# A minibinder against an IS200/IS605 family transposase

The target is a bacterial IS200/IS605 family transposase.

Target sequence: MSDSVYSEINFHITWHTKSNLPLIKPEIETKLFQFLKHKIIETSEVYFHAVGGIEDHIHLAVSVPPSLLMSEWIGQLKGGSSYHINQTSNHKLLQWQRGYGIVSFGTKDLQWVINYVLN

Starting binder: MIKKLTPEQILELGKKEIKLMIPNFDEEKLESSYKIEDGNLIFPGTLDNFKILINFGDDAEEMLKQ

Predicted complex (target, then binder):
């Protein structure tokens, strides 16, 4: 019924590891992506589409409500993910660079963006 | 640290980050149209009425070396 109206705010988000160091190794990548997906899915009115990346940055595709404070929410995702990864290890494995990139896209481009993030 | 960057360095950082999200981005559209607000690098109206918000924080110089 209202799927296009509620989902018309779509973002492609990126952020980098500290100093672009290749910190996202295979051993933590799965845990990191699962944590991010879980946190996003539990956020009311937010739709998770995809998470991807390589060793020094991540890509995230989501749809969000107009009331969401993006900078605050992204900060919570970054802080929560690094804390989570570091708590599951005896060593500090992950540290994020301050900041993020964010670009909106129209729903007509959703599948293209999902494919880009996953590949 | 961002307050010590030249305009050319700021533009280079913006171009790199935008192409990460939009691989086919036409860099000519990005020429000197940027703002810095609350520590954020903003390129208003660069992509067909899209606003692009990039926050580099204190790591800007390190990002330029990459």
């Amino acid at each position: 019924m209202s799927d296009s109206v509620y989902s018309e705010i779509n973002f492609h988000i990126t952020w980098h590891t500290k100093s672009n160091l290749p910190l996202i190794k295979p051993e933590i990548e799965t845990k990191l992506f699962q944590f991010l997906k879980h946190k996003i899915i539990e956020t009311s009115e937010v739709y998770f589409h995809a998470v991807g990346g390589i060793e020094d940055h991540i890509h995230l595709a989501v749809s969000v409500p107009p009331s969401l404070l993006m900078s605050e929410w992204i900060g919570q995702l970054k802080g929560g993910s690094s804390y989570h990864i570091n708590q599951t290890s005896n060593h500090k494995l992950l540290q994020w660079q301050r900041g993020y990139g964010i670009v909106s896209f129209g729903t007509k481009d959703l599948q293209w963006v999902i494919n880009y993030v996953l590949n | 640290m961002i307050k010590k960057l030249t305009p050319e360095q700021i533009l280079e950082l913006g171009k790199k980050e935008i192409k990460l999200m939009i691989p086919n981005f036409d860099e000519e559209k990005l020429e000197s149209s940027y703002k810095i607000e609350d520590g954020n690098l903003i390129f208003p109206g660069t992509l067909d009425n899209f606003k692009i918000l990039i926050n580099f924080g204190d790591d800007a110089e390190e990002m330029l070396k990459q």

All structures and binding effects here are computed rather than measured, and they may be mistaken.

## The binder's first helix and third strand

The first variant changes L to M at position 20, in the binder's first helix. The leucine rests against the target's H57 and H59, and its backbone hydrogen-bonds to Y116. In terms of predicted binding, this is a step backward from the starting design, which remains the parent. The variant cannot be placed reliably on the target. Methionine is also hydrophobic, so leucine's compact, branched shape may be what matters.

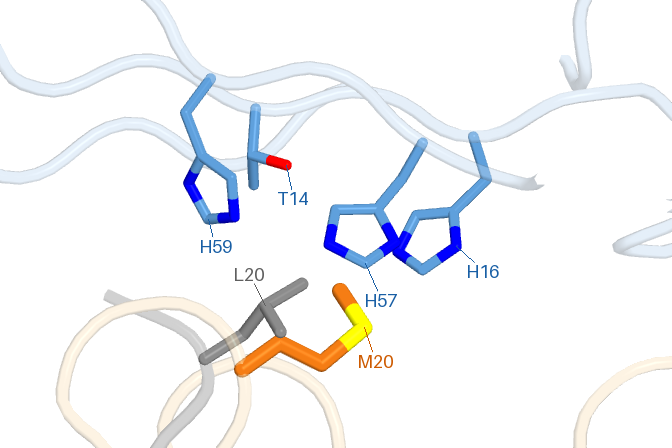
L to M at position 20 near the target's T14, H16, H57 and H59, with the old side chain gray, the new one orange and target residues blue. The close-ups each come from a single predicted structure, whose polar contacts are dashed; the text follows the consensus of the predictions, so the two can differ.

Next come F to L at position 50 and L to F at position 53. The loop residue F50 lies against the target's S104 and F105, while L53, in the third strand, contacts Y100 and pairs its backbone with I102. Swapped into the parent, these mutations barely alter predicted binding, and neither is kept. L50 contacts the target's V103 instead, and F53 only grazes Y100, G101 and I102. Either both positions tolerate other hydrophobic residues, or the effects cancel.

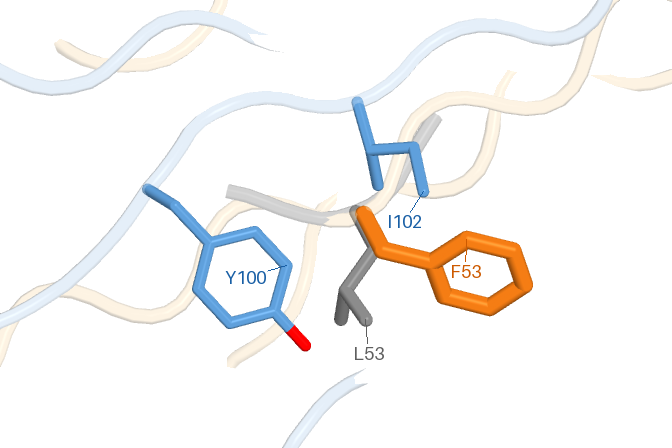
L to F at position 53, with the target's Y100 and I102.

The next variant combines L to Y at position 20, beside the target's H57 and H59, with D to T at position 58, where the aspartate forms a salt bridge with the target's R98. Judged against the parent, the pair confers diminished predicted binding. No dependable pose emerges. Tyrosine may be too bulky and threonine lacks the charge, but the two effects cannot be separated.

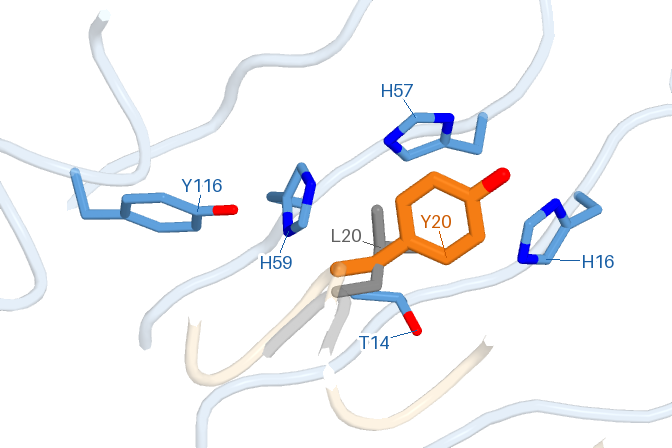
L to Y at position 20, with the target's T14, H16, H57, H59 and Y116.

Now M goes to N at position 21 and P to Y at position 23. The methionine reaches across the target's sheet, touching H12, T14, G101, I102 and V103, and the proline leans on the helical residues W112 and Y116. This yields a binder predicted to grip less firmly than the parent, and its placement is uncertain. Asparagine probably covers the sheet poorly, though losing the rigid proline could also disturb the loop after the helix.

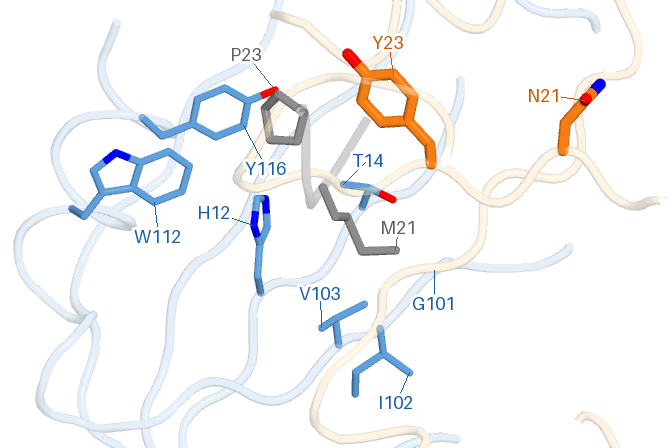
M to N at position 21 and P to Y at position 23, laid onto the parent's pose, with the target's H12, T14, G101, I102, V103, W112 and Y116.

L to S at position 20 puts a small hydroxyl side chain where leucine meets the target's H57 and H59. It is expected to weaken binding. Again the model finds no convincing arrangement. Serine presumably leaves the histidines uncovered, which fits a preference for leucine's size and shape.

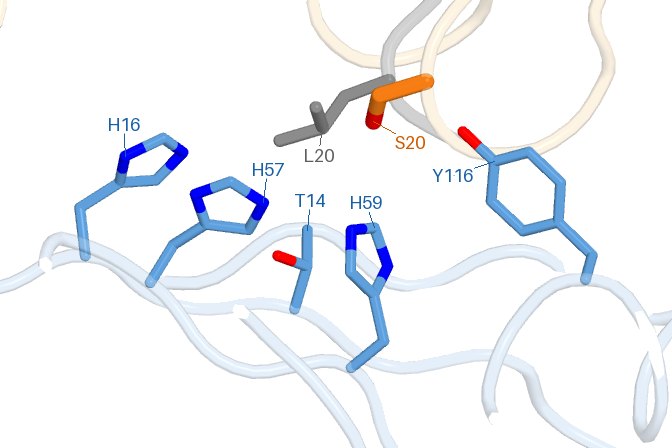
L to S at position 20, with the target's T14, H16, H57, H59 and Y116.

## Around the binder's sheet

Here F becomes Y at position 43 and K becomes H at position 51. F43, in the second strand, makes no lasting contact with the target, and K51, in the third, just brushes its I102. For predicted binding, this is an improvement, and the variant becomes the parent.

Y43 still has no steady partner, but H51 hydrogen-bonds through its backbone to the target's S104, including a backbone-to-backbone bond. The binder's Q66 also gains a hydrogen bond to the backbone of the target's S19, while its I52 loses contact with V103. Longer pairing between the two sheets is a plausible explanation, although neither mutation is tested alone.

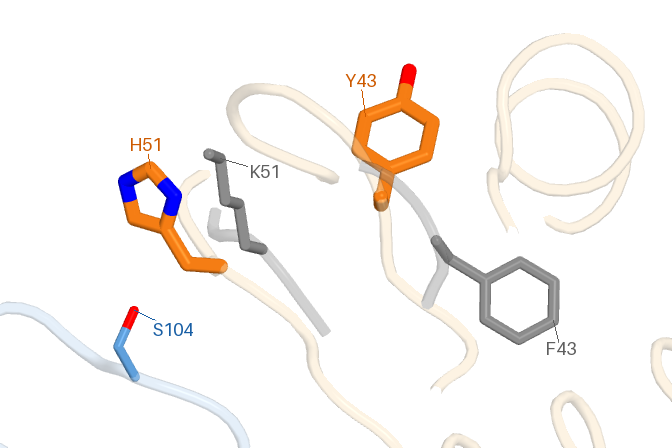
K to H at position 51 and F to Y at position 43, with the target's S104.

The following variant has F to Y at position 50 and M to L at position 63. In this parent F50 touches the target's V103 and F105, and M63, in the third helix, touches Q97. Together the changes boost modelled binding, and both are carried forward. The new side chains keep the same partners, while the binder's D59 shifts its packing from the target's K18 to R98. These small differences do not explain the gain or tell us which mutation supplies it.

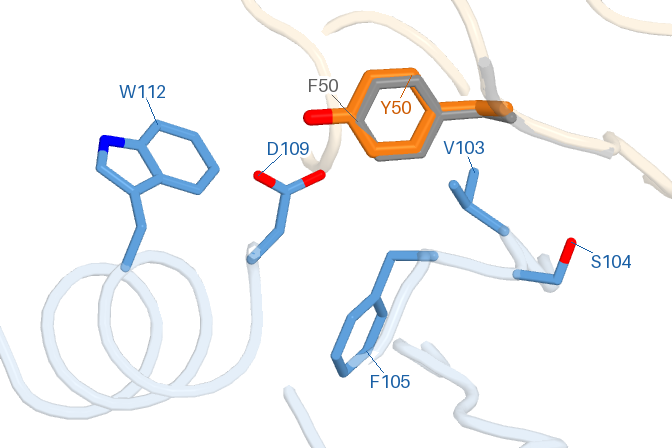
F to Y at position 50, with the target's V103, S104, F105, D109 and W112.

M to Q at position 21, on the target's sheet, comes with N to D at position 55, where the asparagine lies against the target's Y100 and pairs with its backbone. Relative to the parent, they confer greatly diminished predicted binding.

Q21 hydrogen-bonds to the backbone of the target's H12 but no longer covers G101 and I102. D55 keeps the pairing and adds contact with G99. Elsewhere, the binder's Y50, D58 and E62 lose their interactions with F105, R98 and S19, respectively. An amide may be a poor substitute for methionine's nonpolar surface, but the added charge at 55 could contribute too.

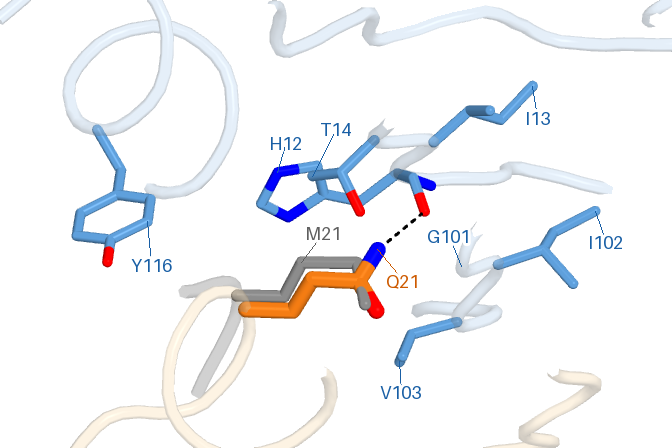
M to Q at position 21, with the target's H12, I13, T14, G101, I102, V103 and Y116.

## The target's sheet near H16 and Y100

In the first helix, E changes to S at position 17 and K to W at position 19. The glutamate hydrogen-bonds to the target's T14 and H16, whereas the lysine only skims Y116. The resulting binder is predicted to grip far less firmly than the parent, with no trustworthy pose. Serine is probably too short to make glutamate's bonds, though the bulky tryptophan may share responsibility.

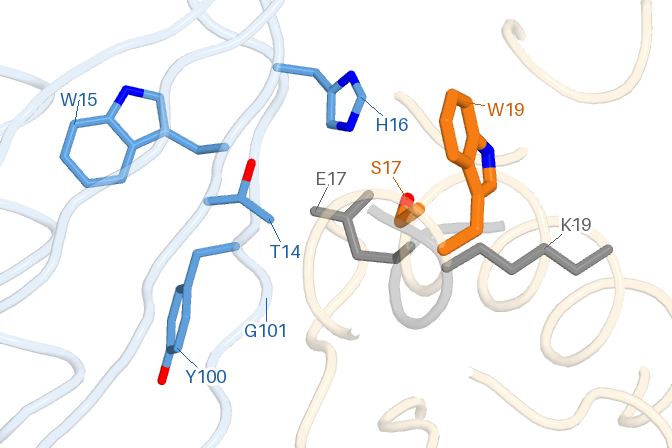
E to S at position 17 and K to W at position 19, with the target's T14, W15, H16, Y100 and G101.

E to K at position 17, on its own, reverses the charge facing the target's T14 and H16. This is expected to weaken binding. The lysine still hydrogen-bonds to H16 and reaches Y100, but the bond to T14 disappears. A long polar side chain seems insufficient, perhaps because a carboxylate can engage both partners in a way an amine cannot.

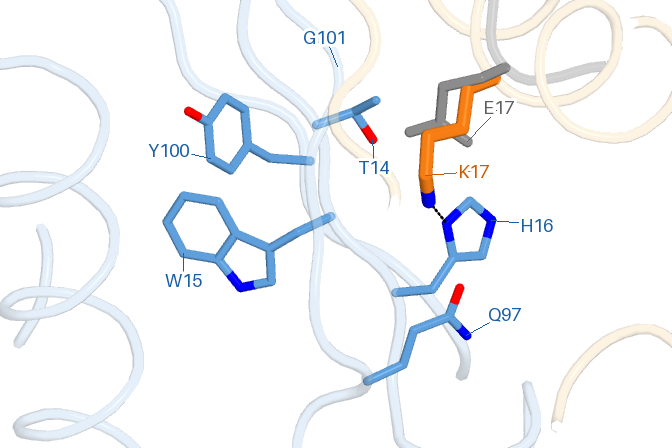
E to K at position 17, with the target's T14, W15, H16, Q97, Y100 and G101.

N to V at position 55 changes the third-strand residue that touches the target's Y100 and shares backbone hydrogen bonding with it. In terms of predicted binding, it is a large improvement, and this variant is the new parent. Valine makes the same contacts, so these alone do not account for the result. Its β-branched side chain favors strand geometry, which may steady the pairing, and it offers the tyrosine a nonpolar neighbor.

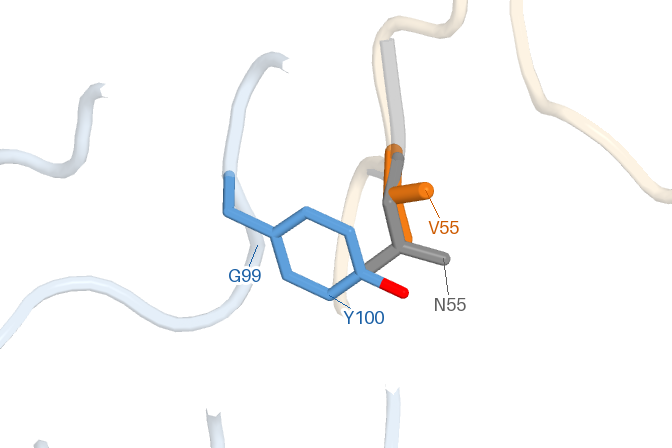
N to V at position 55, with the target's G99 and Y100.

E to V at position 17 brings the same side chain to the helix, replacing the hydrogen-bonding partner of the target's T14 and H16. Introduced into the parent, it severely impairs predicted binding. Valine makes only glancing contact with T14 and G101, and the binder's distant D59 loses its hydrogen bonds to Q97. The site appears to need glutamate's reach and acceptor atoms, and valine is also less suited to a helix.

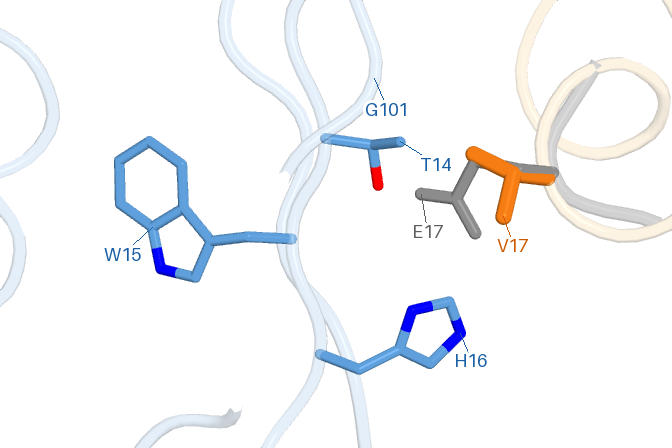
E to V at position 17, with the target's T14, W15, H16 and G101.

## The target's loops and neighboring strands

In the binder's third helix, E goes to S at position 62 and L to I at position 63. E62 forms a salt bridge with the target's K18 and a hydrogen bond with S19, while L63 sits against S19 and Q97. Judged against the parent, the pair confers much poorer predicted binding. S62 hardly reaches S19, I63 retains only Q97, and the binder's D59 stops hydrogen-bonding to Q97. The missing salt bridge is a likely cause, though isoleucine's different branching may matter as well.

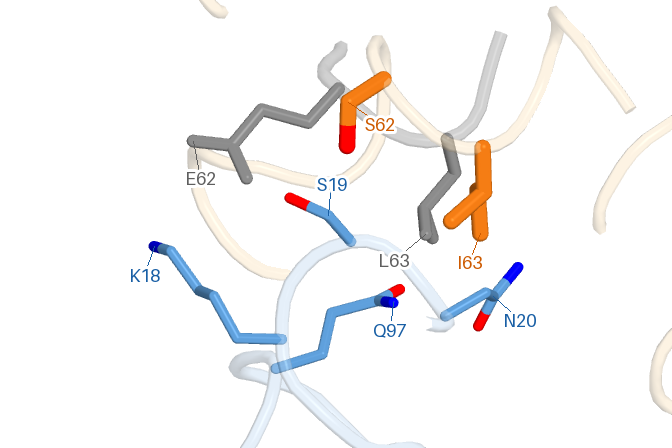
L to I at position 63 and E to S at position 62, with the target's K18, S19, N20 and Q97.

D to G at position 58 removes the loop side chain that pairs with the target's R98. It yields a binder modelled to hold on less firmly than the parent. Glycine scarcely contacts the arginine, and the neighboring D59 loses its salt bridge to the target's K18 and its hydrogen bonds to Q97. The aspartate probably both supplies a complementary charge and helps hold this loop in shape.

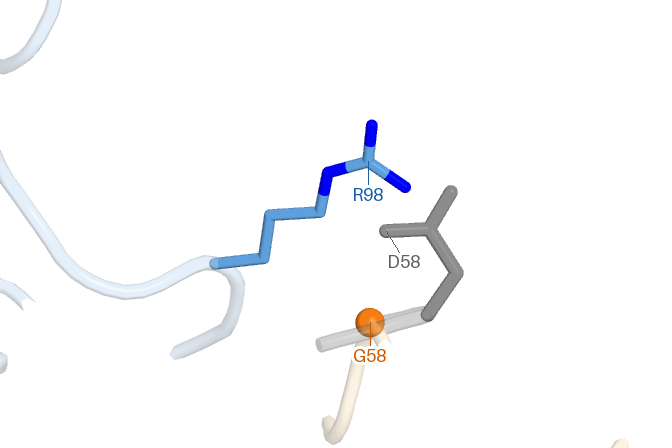
D to G at position 58, with the target's R98.

Next, E to Q at position 17 accompanies L to M at position 63, which restores the starting residue there. The glutamate bonds to the target's T14 and H16, and the leucine touches S19 and Q97. The combination is expected to weaken binding greatly.

Yet Q17 keeps both hydrogen-bond partners and adds one to T14's backbone, while M63 contacts the target's H16, N20 and Q97. The binder's D59 does lose its bonds to Q97, but the contacts offer little else to explain the drop. The charge at 17 may matter, or leucine may suit 63 better.

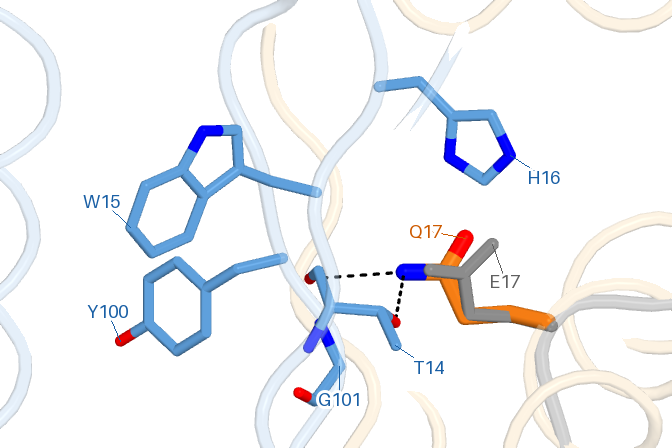
E to Q at position 17, with the target's T14, W15, H16, Y100 and G101.

L to I at position 53 is paired with E to K at position 62. L53 makes backbone hydrogen bonds with the target's I102, and E62 engages K18 and S19. For predicted binding, this is a long step backward from the parent. I53 preserves the strand pairing, but K62 puts a positive charge close to the target's K18. Repulsion replacing attraction is the likelier explanation, although isoleucine is not tested separately.

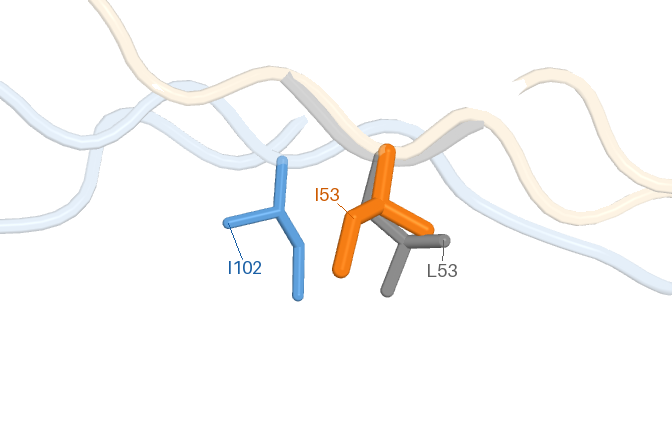
L to I at position 53, with the target's I102.

L to N at position 20 substitutes a polar side chain of similar size for the leucine, which here touches the target's H57 and bonds through its backbone to Y116. The change sharply impairs predicted binding relative to the parent. The backbone bond survives, but the H57 contact goes, and the binder's E17 loses its hydrogen bond to T14. Taken with the other substitutions here, this suggests that both leucine's shape and its hydrophobicity help seat the helix.

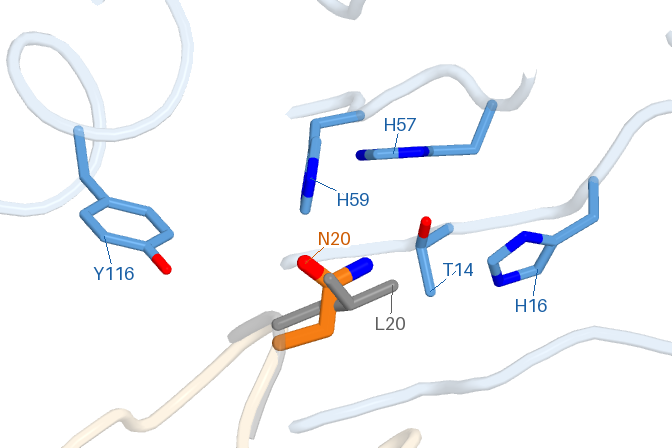
L to N at position 20, with the target's T14, H16, H57, H59 and Y116.

## What the target wants from a binder

The best design carries F to Y at positions 43 and 50, K to H at 51, N to V at 55 and M to L at 63. It is predicted to bind far better than the start, with a confidently modelled interface.

Final binder: MIKKLTPEQILELGKKEIKLMIPNFDEEKLESSYKIEDGNLIYPGTLDNYHILIVFGDDAEELLKQ

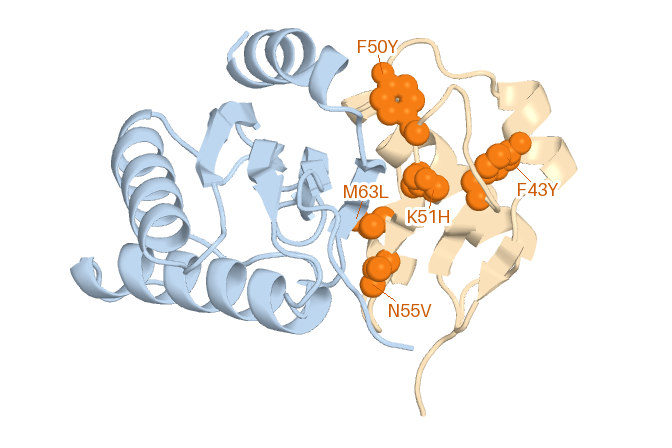
The final complex, with the target pale blue, the binder pale orange and side chains that differ from the start as orange spheres.

The predictions favor a first helix with glutamate at 17 for the target's T14 and H16, leucine at 20 against H57, and probably methionine at 21 across the sheet. They also favor a strand pairing with the target's S104, I102 and Y100 through binder positions 51, 53 and 55, with valine at 55 the clearest single gain. The binder's Y43, Y50, H51 and L63 belong to the preferred design, but each arrived with another mutation.

Facing the target's R98 and K18, the models prefer acidic residues at binder positions 58, 59 and 62, though 59 is never varied. They argue against removing or reversing the charge at 17, 58 or 62, against polar replacements at 20 or 21, and against trading the leucine at 20 even for methionine.